# Designing a minibinder for a Thermotogae DUF3795 domain-containing protein

Target sequence: MDWVSSLRGYCGIDCGECNAYKATVNKDNALKAKTAAKWNEQLGTNMKPEELTCLGCKSNVNIRYCSECHIKACNETKGTEICSDCDSYPCDQITDFLKHMPEVKALLDQLYDIRKRFSK

Starting binder sequence: SEEAIRREHAASIAELRRLRRRLVRLLERRARSRRNRRRERRKARRFARGLKETIERKRRAAEAHPSSAASRELRNEIDVLKYLIKRVRQ

A model of the two together, with the target as the first chain:
């Protein structure tokens, strides 16, 4: 059973909690429009609601920001499913990426510690 | 409302971290004890069953208030427990 294959992103963030994902799977056009307006205000972008169609960063259907993500690119190059699976964890990239999300960093730290203990 | 969720989350975090450390230590001892594999597999199944019960309790608590930060952390802890179950069965 692949516990990590569903919606847990490469960086440890839960894509299933993202409003773009929720709006996509629930076919909720009102939520897509609301989310697009919110992101445009916060990020200074001009996204249309239909551009928020996303099934997670590990899927073939994701937003532009996923395709530009260095964490995703690194994992895909190494063939890992999450940064805690990398032998070099924790690296500066993931540490800086998650510096304002300590609960996600704590998750990765715990997964890494467990993996390290069972590698023997 | 949010305070009740926050209190449940805080108490749950401390208990879960203690349980996780205990479980990891017990599983490491099991890995070293080759001579009694059948007994150790039975212990592992019992621990996995207990972890599944803990997962279900945390899932219900997180679903009661799905948008809170405490609920996100509960879901993170559920994934740690699922990973522990995966490793125990290997």
């Amino acid at each position: 059973m692949d516990w990590v294959s569903s919606l847990r992103g490469y960086c440890g963030i839960d894509c299933g909690e993202c409003n773009a994902y929720k709006a996509t799977v629930n076919k909720d056009n009102a939520l897509k429009a609301k989310t697009a307006a919110k992101w445009n205000e916060q990020l200074g972008t001009n996204m249309k609601p239909e551009e928020l169609t996303c099934l997670g960063c590990k899927s073939n259907v994701n937003i532009r920001y996923c395709s530009e993500c260095h964490i995703k690119a690194c994992n895909e190059t190494k063939g890992t499913e999450i940064c805690s699976d990398c032998d070099s964890y924790p690296c500066d990239q993931i540490t800086d990426f998650l510096k304002h999300m300590p609960e996600v960093k704590a998750l990765l730290d715990q997964l890494y510690d467990i993996r390290k203990r069972f590698s023997k | 409302s949010e305070e009740a969720i926050r209190r449940e989350h805080a108490a749950s975090i401390a208990e879960l971290r203690r349980l996780r450390r205990r479980l990891v230590r017990l599983l490491e001892r099991r890995a070293r004890s080759r001579r009694n594999r059948r007994r150790e597999r039975r212990k592992a199944r019992r621990f996995a069953r207990g972890l599944k019960e803990t997962i279900e309790r945390k899932r219900r608590a997180a679903e009661a208030h799905p948008s809170s930060a405490a609920s996100r952390e509960l879901r993170n802890e559920i994934d740690v427990l699922k990973y522990l179950i995966k490793r125990v069965r290997q």

All structures and binding effects described here come from computation, not from measurement.

## The binder's first and third helices

What happens when E73K reverses a charge on the binder's third helix?

Prediction: Binding is essentially unchanged, and the starting design remains the baseline. Glu73 only grazes the target's Glu103, and lysine finds no lasting partner, so this position seems to contribute little.

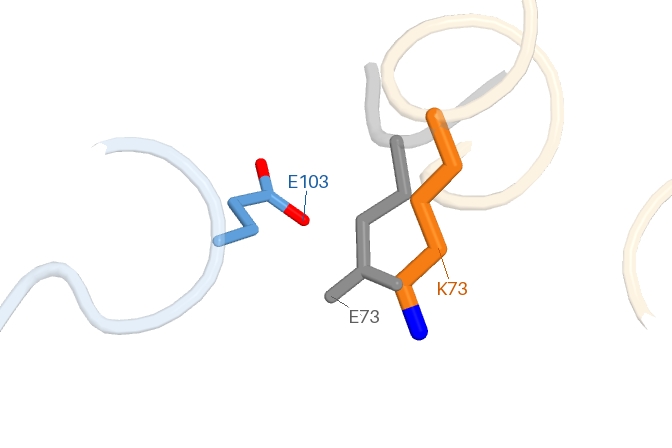
E73K near target Glu103, with the old side chain gray, the new one orange and target residues blue. Dashes in these pictures mark polar contacts in a single prediction; only those that persist from model to model count as bonds in the text.

How does the binder respond to R20N/Y83E, on its first and third helices?

Prediction: Binding is much weaker, and the pair is dropped. In the baseline, Arg20 hydrogen-bonds to target Gln110 and touches Ile114, while Tyr83 rests against target Trp3, Leu111, Ile114 and Arg115. The candidate has no reliably modelled placement. A carboxylate probably suits Tyr83's largely hydrophobic surroundings poorly, though either mutation could contribute.

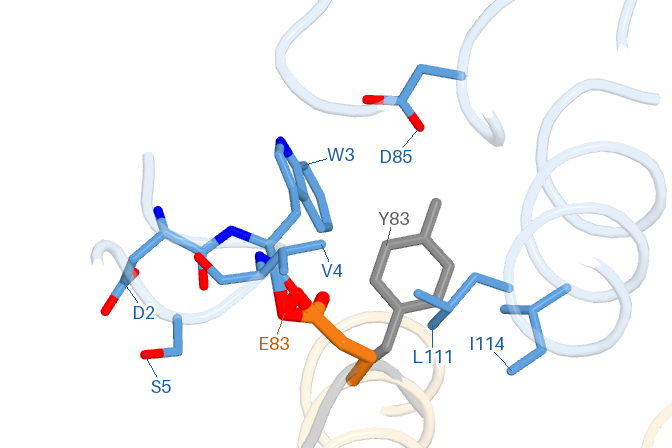
Y83E with target residues including Trp3, Val4, Leu111 and Ile114.

What does an aromatic ring do one position along, in L84Y?

Prediction: The mutation greatly boosts binding and enters the baseline. Leu84 contacts target Ile114, whereas tyrosine reaches both Ile114 and Phe118, plausibly covering more hydrophobic surface. The binder also shifts: its Arg75 gains a salt bridge to target Asp14 and its Tyr83 a hydrogen bond to target Asp85, while its Asn76 leaves target Leu107.

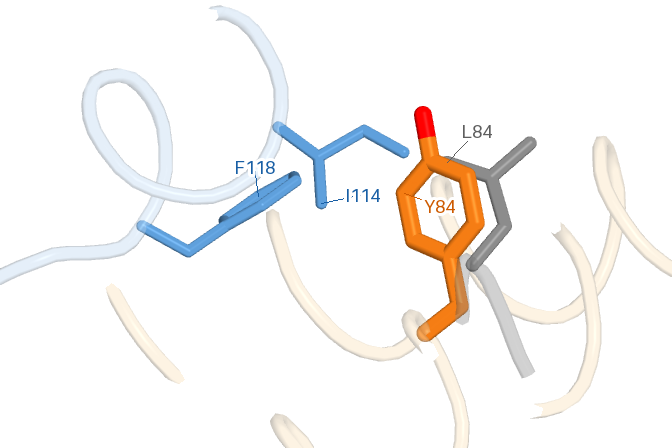
L84Y beside target Ile114 and Phe118.

Can R30M/A31K matter, when neither first-helix residue has a steady hold on the target?

Prediction: The pair improves binding, and both mutations are carried forward. Met30 still has no stable contact, but Lys31 is long enough to hydrogen-bond to the backbone of target Arg117. Binder Lys86 also gains a salt bridge to target Glu81. These bonds may explain the gain, although neither mutation is tested alone.

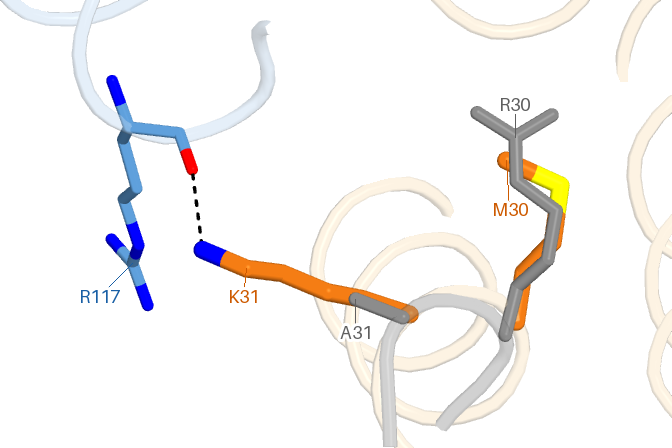
R30M/A31K with target Arg117.

What follows from Y84L/R89K, which restores leucine and exchanges one positive residue for another on the third helix?

Prediction: Binding is weaker, so the baseline stands. Leu84 touches both target Ile114 and Phe118 here, so tyrosine's earlier advantage is not simply a matter of reach. Lys89 loses Arg89's salt bridge to target Asp2 and its contact with Val4, and the packing around target Trp3 rearranges. Both mutations may carry a cost.

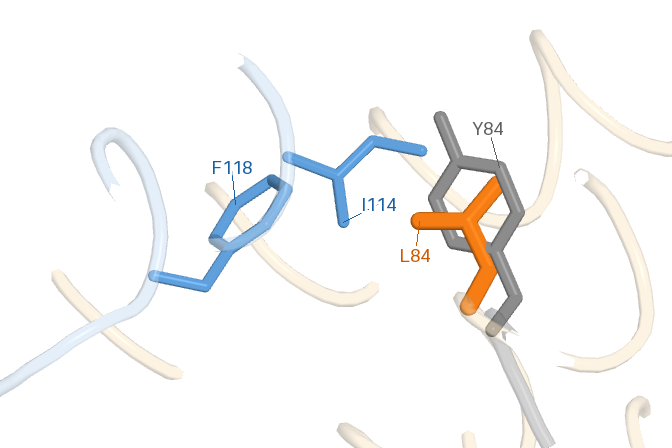
Y84L beside target Ile114 and Phe118.

## Around the target's N-terminal region

How does I55V/R75M fare, trimming a second-helix side chain and removing a third-helix charge?

Prediction: It diminishes binding and is set aside. Val55 keeps Ile55's contact with target Trp3. Neutral Met75, however, cannot replace Arg75's salt bridges to target Asp14 and Glu17, and only brushes Arg8 and Asp14. The lost charge pairing is the likelier cause.

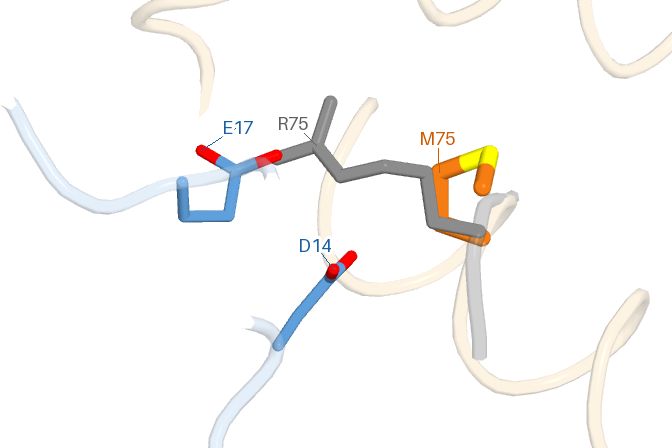
R75M near target Asp14 and Glu17.

What about V24Y/D79L, which adds a ring to the first helix and swaps an acid for leucine on the third?

Prediction: Binding is stronger, and this candidate becomes the baseline. Val24 hardly reaches target Arg117 and Phe118; tyrosine lies against both and hydrogen-bonds to Arg117. Asp79 has a salt bridge to target Arg8, but also sits near the negative Asp14. Leucine gives up both the attraction and the repulsion, nestling against target Val4, Arg8 and Leu111. Hydrophobic packing may be worth more here than a compromised salt bridge, though Tyr24 could share the credit.

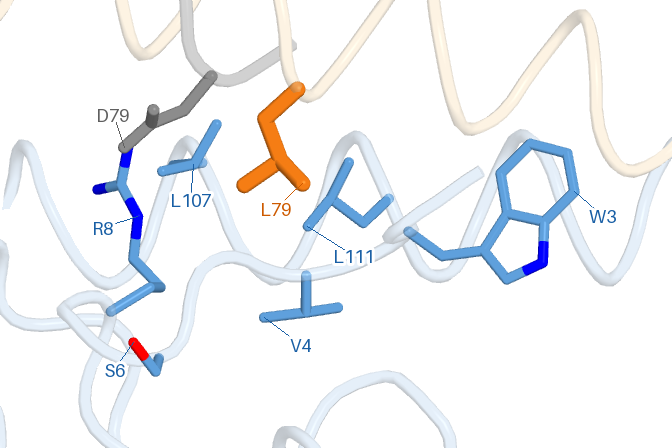
D79L among target residues including Val4, Arg8, Leu107 and Leu111.

With target Arg8 and Asp14 both nearby, what does R75E do?

Prediction: This charge reversal impairs binding and is not kept. Arg75's salt bridge to target Asp14 disappears, and glutamate makes only glancing contact with Arg8. Together with the methionine candidate, this suggests that position 75 prefers a positive charge.

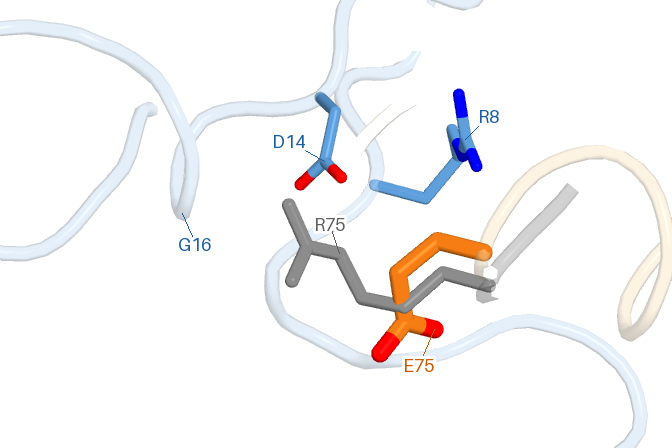
R75E with target Arg8, Asp14 and Gly16.

Does R20N/K52E, on the first and second helices, shift the balance?

Prediction: Binding weakens, and the baseline is retained. Arg20 now only skims target Gln110, as Lys52 does Met1, and neither replacement holds a contact. Such faint interactions hardly explain the result. Elsewhere, binder Ser67 leaves target Lys22 and binder Arg72 leaves Asp14, although Arg75 gains a salt bridge to Glu17.

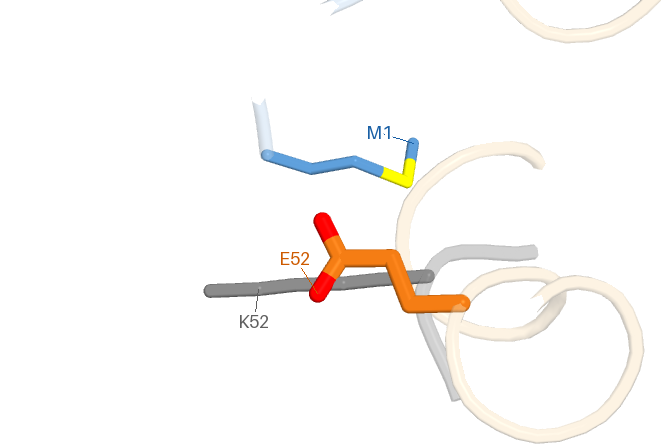
K52E near target Met1.

## The target's C-terminal helix and Trp3

What is the effect of Y24N/R87E, at two binder positions facing the target's C-terminal helix?

Prediction: Binding stays about level, and the baseline is unchanged. Asn24 keeps the hydrogen bond to target Arg117 but loses tyrosine's packing against Arg117 and Phe118. Glu87 touches only Phe118, where Arg87 also reaches Ile114 and Arg115. Binder Lys31 no longer sits close to the like-charged Arg117. The lost packing may be dispensable, or opposing effects may cancel.

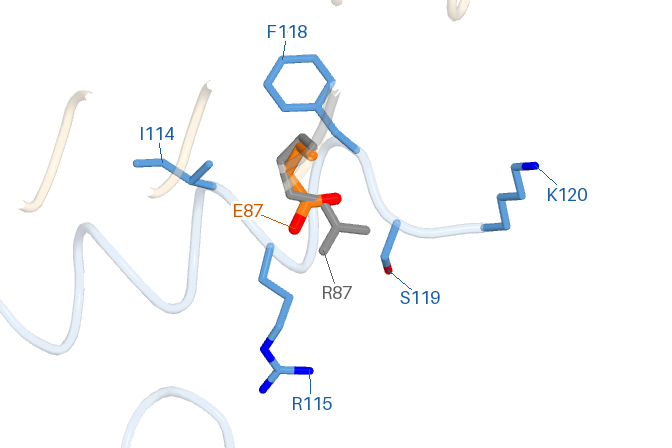
R87E with target residues including Ile114, Arg115 and Phe118.

How do the larger side chains of L27Y/K86R perform?

Prediction: The pair diminishes binding and is discarded. Tyr27 keeps Leu27's contact with target Phe118 and adds a hydrogen bond to its backbone. Arg86 stays against target Trp3 and adds a salt bridge to Asp85. Yet binder Tyr24 and Glu28 lose their hydrogen bond and salt bridge, respectively, to target Arg117. New bonds may not repay the disturbance of existing ones.

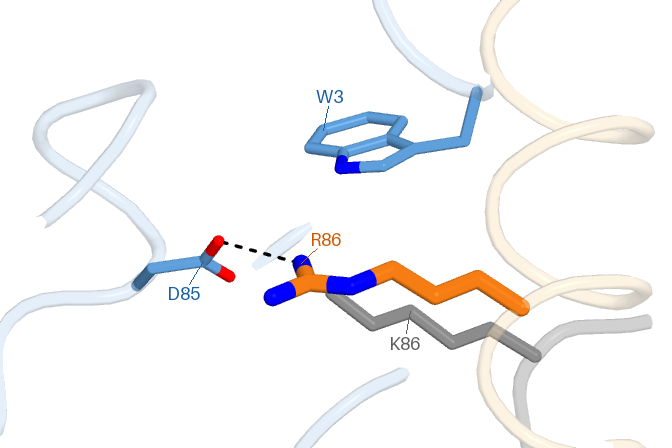
K86R beside target Trp3 and Asp85.

What if that lysine becomes short and neutral instead, in K86N?

Prediction: Binding is weaker, so Lys86 stays. Its long side chain lies against target Trp3, whereas asparagine makes no lasting contact. Binder Ile85 also leaves Trp3, and binder Tyr83 loses packing with target Val4 and Asp85. Length probably helps cover the tryptophan ring, although the arginine candidate suggests that length alone is no guarantee.

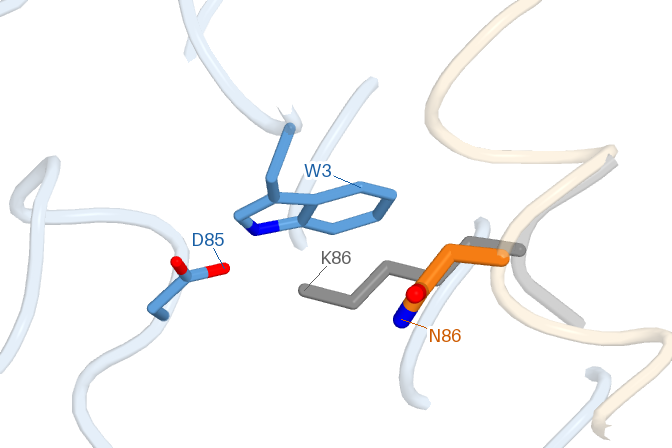
K86N with target Trp3 and Asp85.

## The patch around target Val4 and Leu111

How does the third helix respond to L79P?

Prediction: Binding is far weaker, and Leu79 is retained. Proline touches target Leu107 but gives up leucine's contacts with Val4, Arg8 and Leu111. It also lacks the backbone NH used in helical hydrogen bonding, so it may distort the helix as well as underfill the patch.

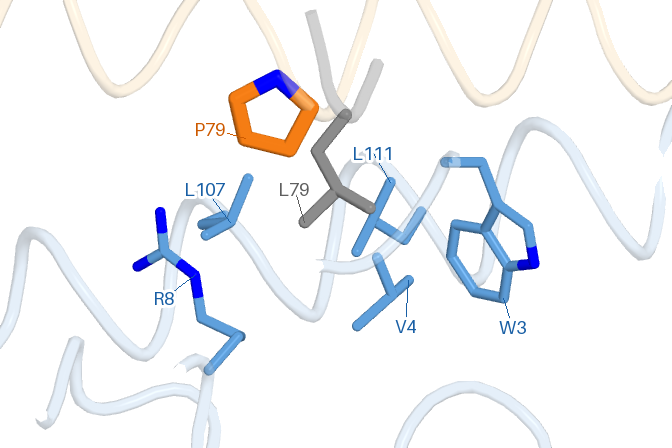
L79P among target Trp3, Val4, Arg8, Leu107 and Leu111.

What happens when L27F/L79Y replaces two binder leucines with aromatic residues?

Prediction: The pair severely impairs binding and is not adopted. Phe27 still meets target Phe118, and Tyr79 adds target Leu107 to leucine's partners. However, binder Tyr24 and Glu28 lose Phe118, and binder Lys31 loses its backbone hydrogen bond to target Arg117. One or both rings may be too bulky for the neighboring contacts to survive.

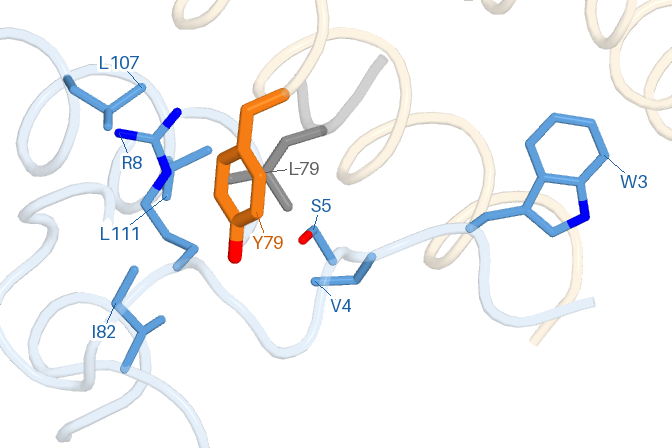
L79Y among target residues including Val4, Arg8, Leu107 and Leu111.

## Target Arg117 and the acidic residues Asp14 and Glu17

Where does Y24F/R75M lead, removing a hydroxyl and a charge from the binder?

Prediction: Binding is weaker, and neither mutation is kept. Phe24 preserves the packing against target Arg117 and Phe118 but cannot make tyrosine's hydrogen bond. Met75 loses the salt bridge to target Asp14 and merely grazes Arg8. Since R75M also appears in an earlier weaker candidate, the hydroxyl's own value remains uncertain.

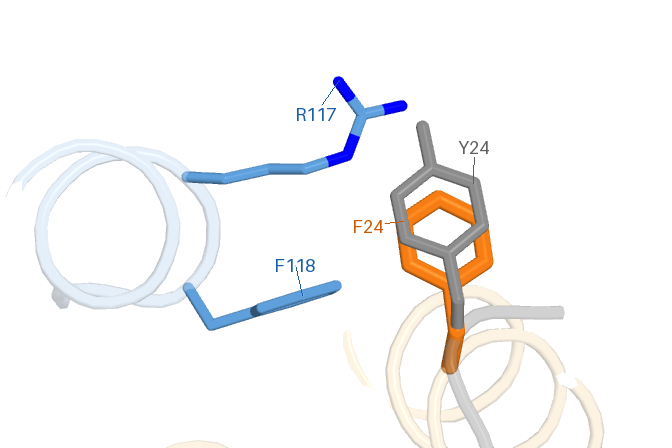
Y24F beside target Arg117 and Phe118.

How does Y24L/Y84L, with leucine in place of two binder tyrosines, compare?

Prediction: It diminishes binding, leaving the baseline in place. Leu24 touches target Phe118 but loses both packing and hydrogen bonding with Arg117. Leu84 keeps target Ile114 but loses Phe118. This fits the benefit of L84Y alone, and the change at position 24 may add to the loss.

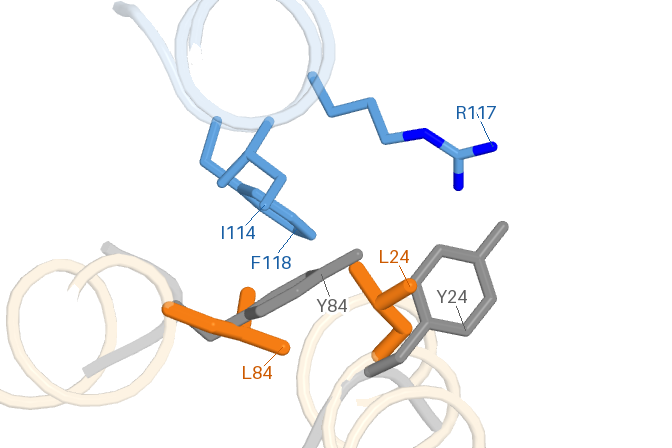
Y24L/Y84L with target Ile114, Arg117 and Phe118.

Does it matter which positive residue the third helix presents, as R72K asks?

Prediction: Binding hardly changes, so Arg72 stays. Arginine rests against target Asp14 and Glu17, while lysine leaves Asp14 and forms a salt bridge with Glu17. Either seems to suit this acidic surface.

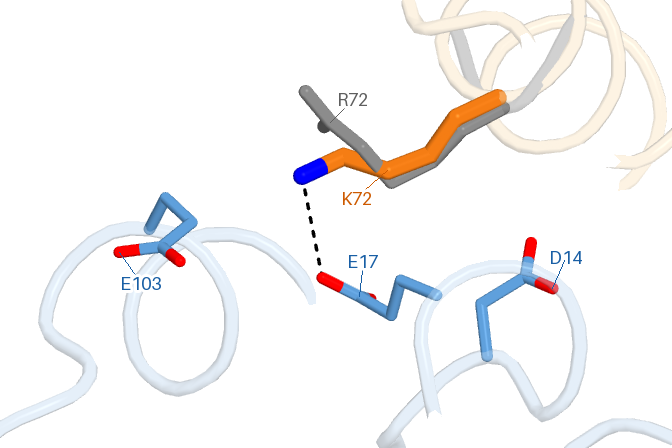
R72K with target Asp14, Glu17 and Glu103.

## What this target wants from a binder

The best design carries V24Y/R30M/A31K/D79L/L84Y. Its interface is modelled with confidence, and its predicted binding is much stronger than that of the starting design.

Its sequence: SEEAIRREHAASIAELRRLRRRLYRLLERMKRSRRNRRRERRKARRFARGLKETIERKRRAAEAHPSSAASRELRNEILVLKYYIKRVRQ

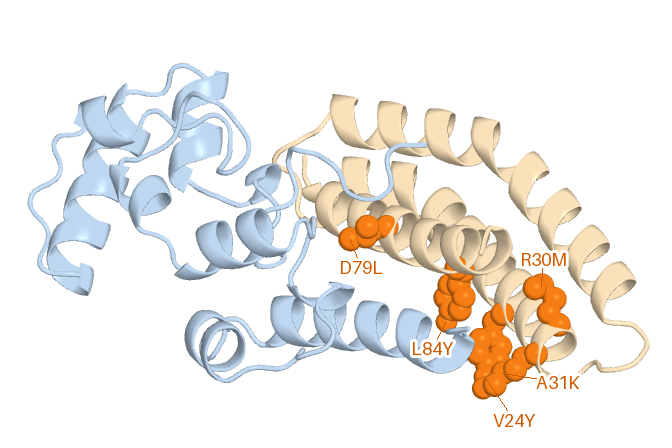
The whole final complex, with the target pale blue, the binder pale orange and side chains that differ from the start as orange spheres.

The predictions favor hydrophobic packing along the binder's third helix. Tyrosine at 84, against target Ile114 and Phe118, is the clearest single improvement. Position 79 appears to suit a medium-sized aliphatic residue such as leucine against target Val4, Arg8 and Leu111. Tyr83 covers neighboring hydrophobic surface and hydrogen-bonds to target Asp85, while the long Lys86 lies against target Trp3.

Around this core, they favor arginine at binder position 75, paired with target Asp14, and accept arginine or lysine at 72. On the first helix, they lean toward a hydrogen-bonding side chain at 24 and lysine at 31, both engaging target Arg117, with leucine at 27 against Phe118. That evidence comes only from paired mutations.

The predictions argue against proline at binder position 79, an acidic or neutral replacement at 75, and asparagine at 86. Less certainly, they discourage glutamate at 83 and aromatic rings at 27 or 79. An added contact seems useful only when the surrounding interface can accommodate it.